User: A tryptophan on a helix stands out in the site I want to cover, on a STAS domain-containing protein from Anaeromyxobacter.

The target is: MTAAFQPGGRATPFQVSEEKYSASMATEPLGTRVLFRGTISTVNPATVLNPFLDAVHDEVVKKGERAVRVDLRELEFCNSSGFKAFIHWIQRIQALPEAQRYGLRFLSNPARKWQKTSLLALSCYAVNTVAID

My starting minibinder is: QDLDDIFKFMAAFFLVRALSEDGSEEIYENFYKRFKKELKEENPDLTEEEIDEIFRTYLDMFEEEKEEYKKNGDFPFFLLN

How are changes to the binder judged?

Reply: Each candidate is made from the best design so far, the incumbent, and compared with it. Structures and rankings alike come from prediction, not from measured binding. The starting design has no reliably modelled position on the target.

User: What do F9K and L80I do?

Reply: The candidate ranks lower, so the start remains the incumbent. The changes put a charge in binder helix 1 and a beta-branched residue in helix 4. Neither design docks convincingly, so contacts cannot explain the difference.

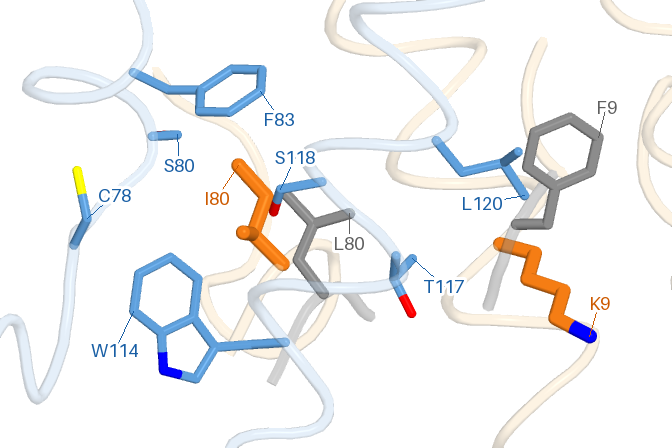
F9K and L80I near target F83, W114 and L120, with old side chains gray, new ones orange and target residues blue. Each close-up shows one of several predicted models, with close polar atoms joined by dashes; only those that persist from model to model count as bonds in the text.

User: How about D5Y with L15I?

Reply: Predicted affinity rises sharply, and both changes carry forward. The binder now has a defined pose, with Y5 in helix 1 lying against target K116 and T117, while I15 only grazes target S80. A ring can cover a lysine's hydrocarbon stem better than aspartate can, which may help, though neither change is tested alone.

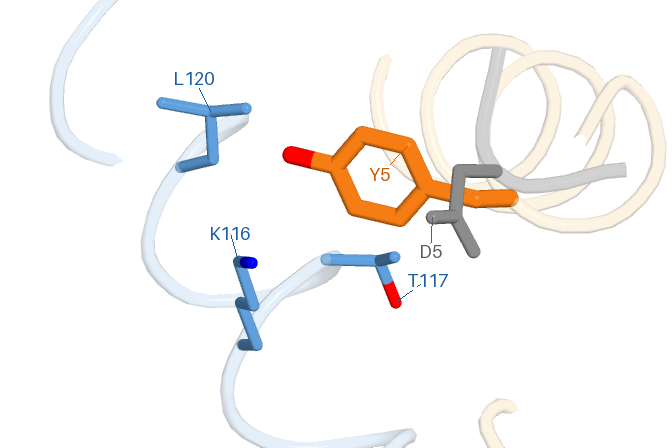
D5Y beside target K116, T117 and L120.

User: What happens with F9N and E38L?

Reply: This ranks far lower and is dropped. In the incumbent, binder F9 rests on target L120, A121 and C124, and E38 in helix 2 also meets L120. The candidate has no dependable pose. Small, polar asparagine is probably a poor cover for that nonpolar patch, although E38L may contribute.

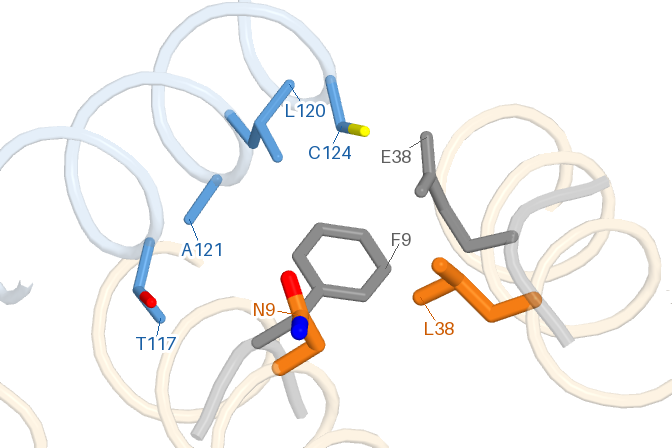
F9N and E38L with target T117, L120, A121 and C124.

User: And L19E with F31I?

Reply: Predicted affinity falls steeply, and the incumbent stays. Binder L19 in helix 1 fits against target S80, F83, K84 and I87, while F31 in helix 2 touches target C124. After the changes, the docking becomes uncertain. Burying a charge beside target F83 and I87 could be costly, as could losing the ring at binder position 31.

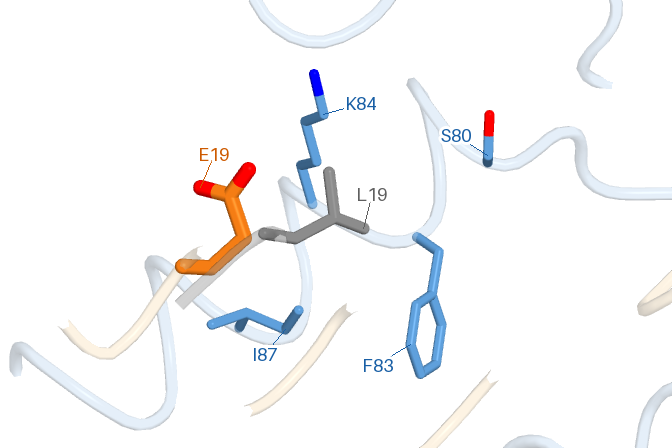
L19E among target S80, F83, K84 and I87.

User: What about F78M and L79F?

Reply: The ranking is essentially unchanged, and neither is kept. These two positions in binder helix 4 make no lasting contact with the target before or after, which may be why exchanging hydrophobic side chains matters little.

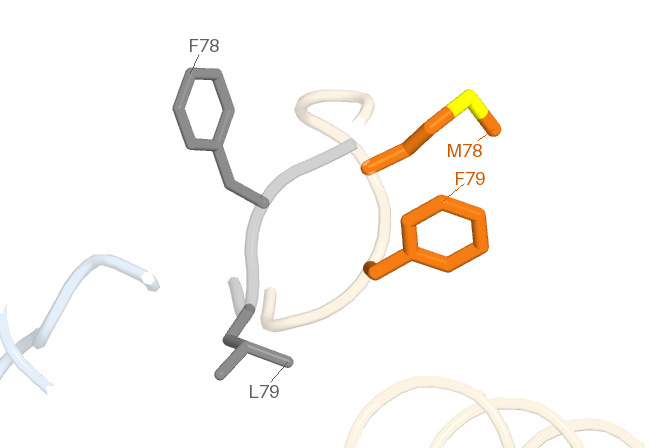
F78M and L79F, with the old binder laid onto the new pose and no target residue near enough to draw.

User: How does V16M with L79D fare?

Reply: It ranks lower and is set aside. Binder V16 in helix 1 nestles against target L122 and Y125, whereas L79 has no steady partner. The candidate cannot be placed with confidence. Methionine may be too long for valine's space, but the new charge in helix 4 could also matter.

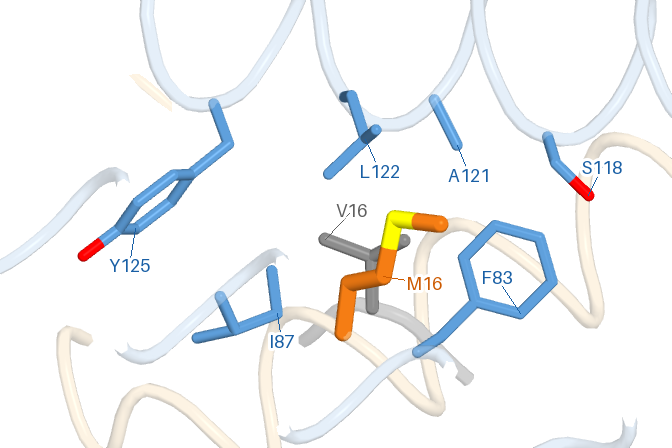
V16M facing target F83, I87, L122 and Y125.

User: What comes of Y5V and N30Y?

Reply: A large fall in predicted affinity leaves the incumbent in place. Binder N30 in helix 2 hydrogen-bonds to the backbone of target C124 and leans on C124 and V127. No clear pose survives the changes. Tyrosine probably cannot reproduce that short-range bond, and valine at binder position 5 offers target K116 and T117 less surface.

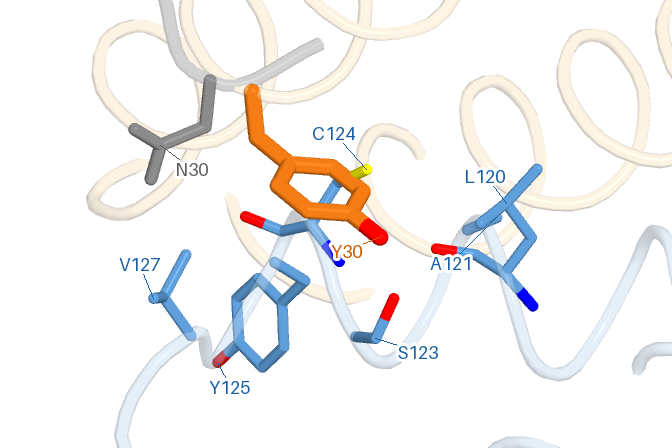
N30Y near target C124, Y125 and V127, with the variant laid onto the earlier design's pose.

User: Suppose the changes are D74L and F78S?

Reply: Predicted affinity falls, so both are discarded. D74, in a binder loop, hydrogen-bonds to target S80, while leucine there finds no stable contact. Binder position 78 has none in either form. The lost bond is a plausible cause, though serine might also unsettle helix 4.

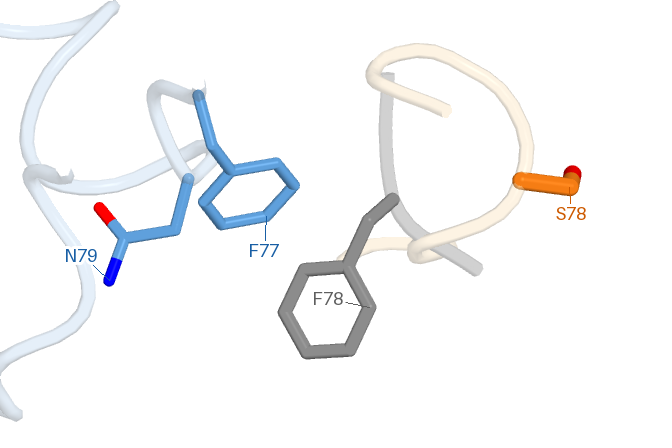
F78S near target F77 and N79.

User: What do R56D and F75D give?

Reply: The candidate ranks far higher and becomes the incumbent. In the binder's loop, F75 only brushes target S80, but D75 sits against N79 and S80 and hydrogen-bonds to both the backbone and side chain of S80. Aspartate suits the start of a helix, where backbone NH groups lack partners, so it may cap this target helix. Binder position 56 in helix 3 stays out of contact, though an indirect effect is possible. Elsewhere, binder A12 gains target T117, P76 gains target S80, and V16 trades target L122 for F83.

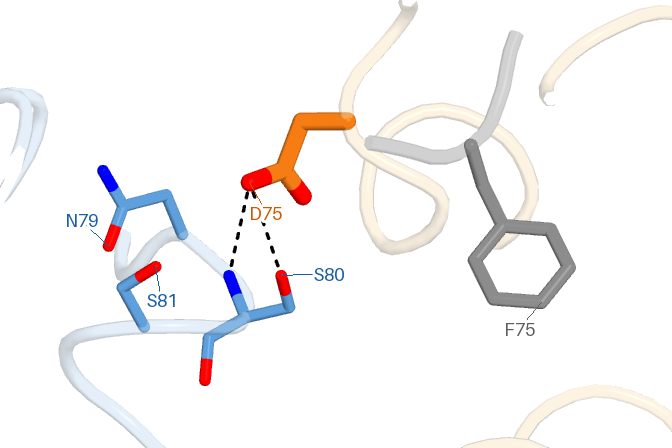
F75D beside target N79, S80 and S81, with the old binder laid onto the new pose.

User: And P76D with L80D?

Reply: This one ranks lower and is not retained. In binder helix 4, D76 replaces proline's packing on target S80 with a hydrogen bond, and D80 still meets target W114. Binder F13 and V16 gain contacts, but A12, R34 and D75 lose their packing on target T117, L120 and N79, respectively. A carboxylate probably suits the tryptophan less well than leucine does.

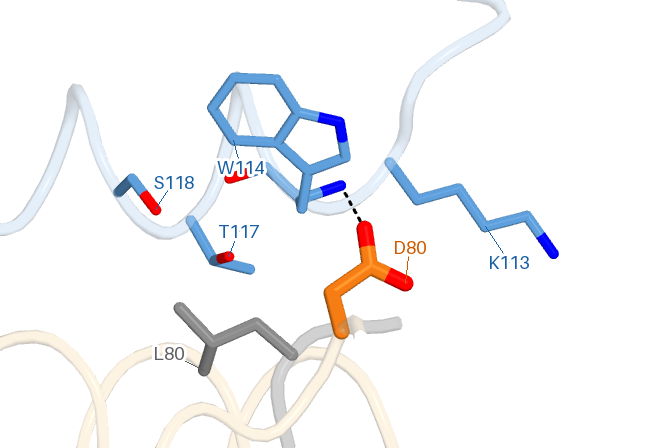
L80D with target K113, W114, T117 and S118.

User: What if L80D comes with S20T?

Reply: Predicted affinity falls a long way, and the incumbent holds. Binder S20 in helix 1 touches target Y125 and hydrogen-bonds through its backbone to target Q91. T20 touches target I87 and Y125 but lacks that bond, and D80 leaves target W114, barely reaching target F77. Binder L19 also loses target S80. Threonine's extra methyl may shift helix 1, although its effect is not isolated.

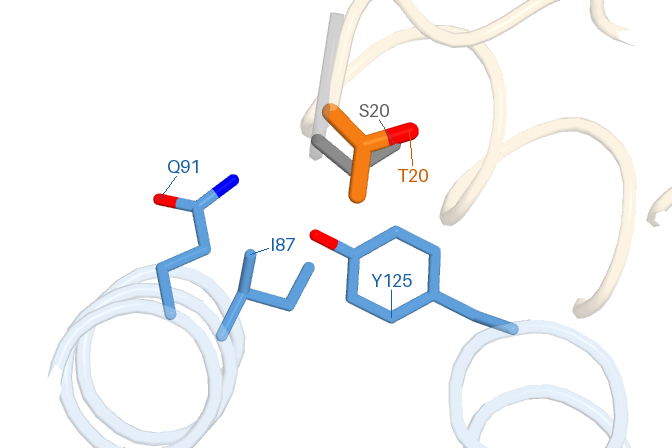
S20T beside target I87, Q91 and Y125.

User: How do N30Y and P76D do together?

Reply: They rank far lower, and neither carries forward. The incumbent's N30 bonds to the backbone of target C124 and its P76 rests on target S80, while the candidate has no trustworthy pose. Both changes also appear in earlier losing pairs, so either could be responsible.

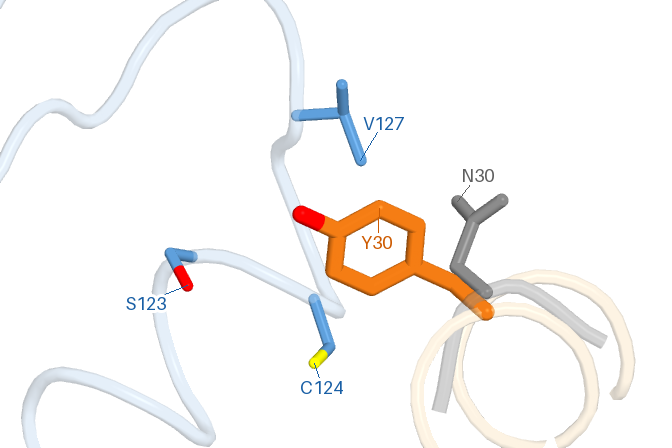
N30Y by target S123, C124 and V127, with the variant laid onto the earlier design's pose.

User: What about E38M and N81T?

Reply: Predicted affinity rises, making this the incumbent. Binder M38 keeps the contact with target L120, now with a nonpolar side chain that plausibly suits leucine better. At the binder's tail, N81 skims target F77 and W114, whereas T81 settles against target F77. The binder's own F77 gains contacts with target F77 and W114, while its R34 loses target C124. Either change could supply the gain.

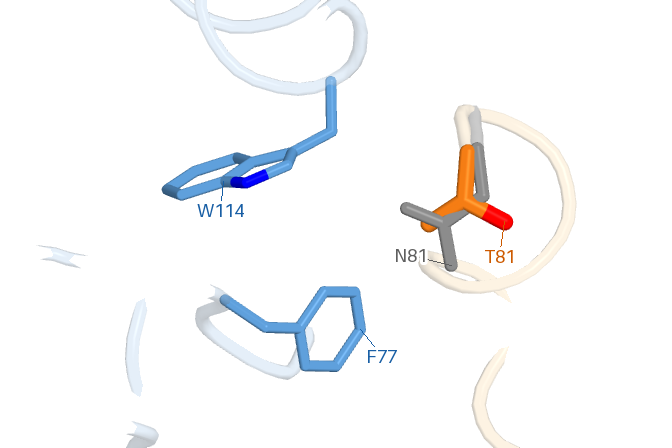
N81T next to target F77 and W114.

User: Where does S20T with N30Y land?

Reply: It ranks far below the incumbent, which stays. Both binder positions hold hydrogen bonds, to target Q91 and C124 respectively, and with the bulkier pair the model finds no convincing placement. Compact polar residues seem to fit these spots better.

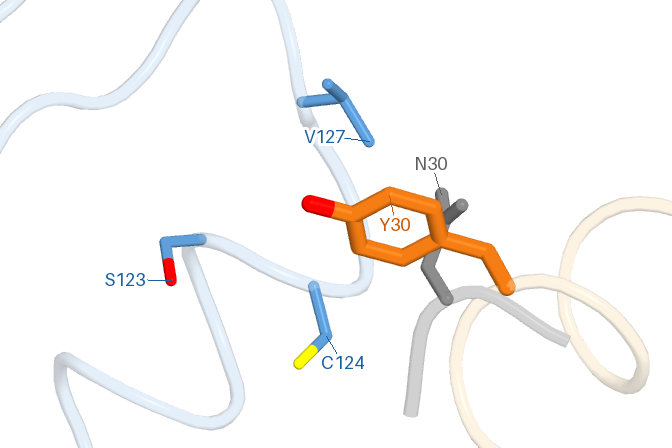
N30Y with target S123, C124 and V127.

User: What is the effect of F9Y and V16I?

Reply: Predicted affinity falls heavily, and the pair is rejected. Binder Y9 still covers target L120, A121 and C124, and I16 adds target I87, A121 and L122 to valine's partners, F83 and Y125. However, binder A12, D22 and M38 lose target T117, Y125 and L120, respectively. The larger side chains may prop the surfaces apart, but the contacts do not settle the cause.

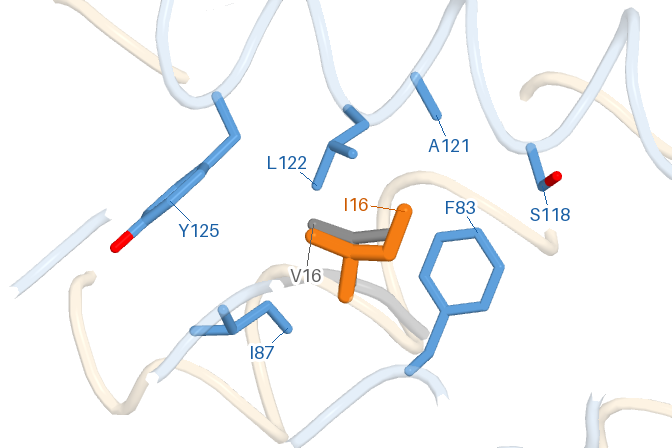
V16I among target F83, I87, A121, L122 and Y125.

User: And M38A with L80Y?

Reply: The candidate ranks much lower, so the incumbent stands. Binder M38 and L80 cover target L120 and W114, respectively, and replacing them leaves the pose unresolved. Alanine may be too short to reach the leucine, and tyrosine may crowd the tryptophan.

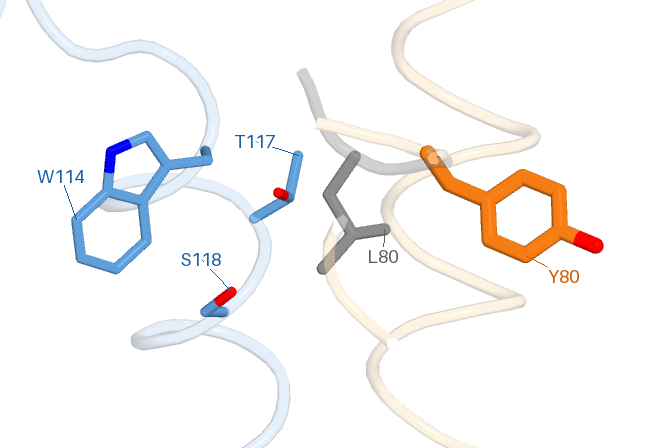
L80Y near target W114, T117 and S118.

User: How about F78M with L80A?

Reply: Predicted affinity falls, and neither change is kept. Binder position 78 touches target F77 as either residue. A80 makes a backbone hydrogen bond to target T117 but gives up leucine's contact with target W114, which binder T81 now meets. Helix 1 contacts also shift, with V16 losing target F83 and L19 losing target K84. Since F78M belongs to an earlier neutral pair, losing leucine is the likelier cause.

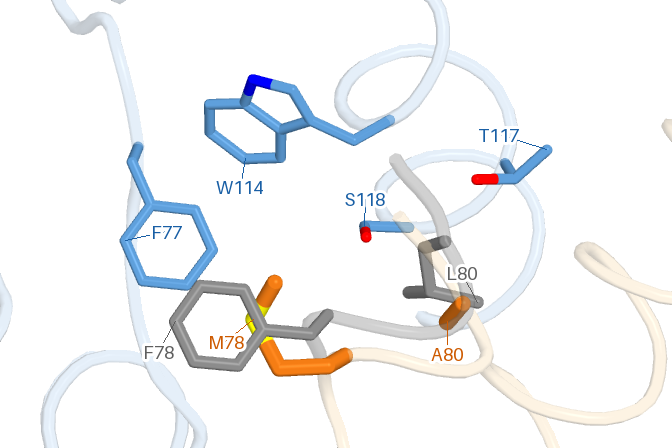
L80A and F78M with target F77, W114, T117 and S118.

User: Which design comes out best, and what does this target want?

Reply: The best carries D5Y, L15I, E38M, R56D, F75D and N81T, and ranks far above the start with a confidently predicted interface.

Its sequence is: QDLDYIFKFMAAFFIVRALSEDGSEEIYENFYKRFKKMLKEENPDLTEEEIDEIFDTYLDMFEEEKEEYKKNGDDPFFLLT

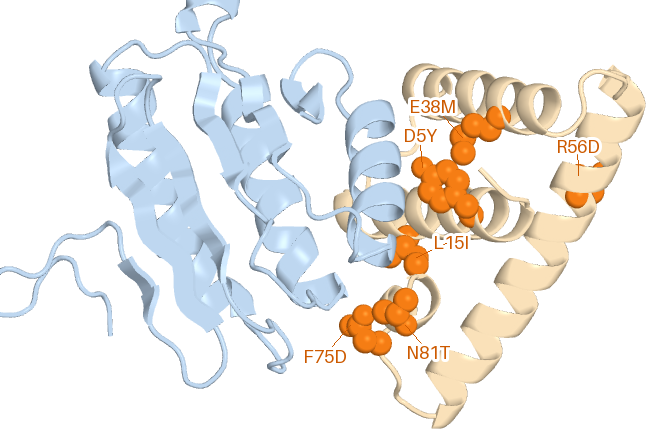
The whole final complex, with the target pale blue, the binder pale orange and side chains that differ from the start as orange spheres.

The predictions favor a closely fitted, largely nonpolar face on binder helix 1: Y5 over target K116 and T117, F9 over target L120, A121 and C124, compact V16 against target F83 and Y125, and L19 against target K84 and I87. Binder M38 adds a long nonpolar chain on target L120. At the binder's far end, F77, F78, L80 and T81 cover the aromatic patch of target F77 and W114.

They also favor small polar residues where hydrogen bonds form: binder S20 at target Q91, binder N30 at the backbone of target C124, and binder D75 at target S80.

Because the changes come in pairs, preferences at single positions remain inferences. With that limit, the predictions disfavor charge or added polarity at binder positions 9 and 19, extra bulk at 16, 20 and 30, shortening the side chains at 5 and 38, aspartate at 76, and replacing the leucine at 80.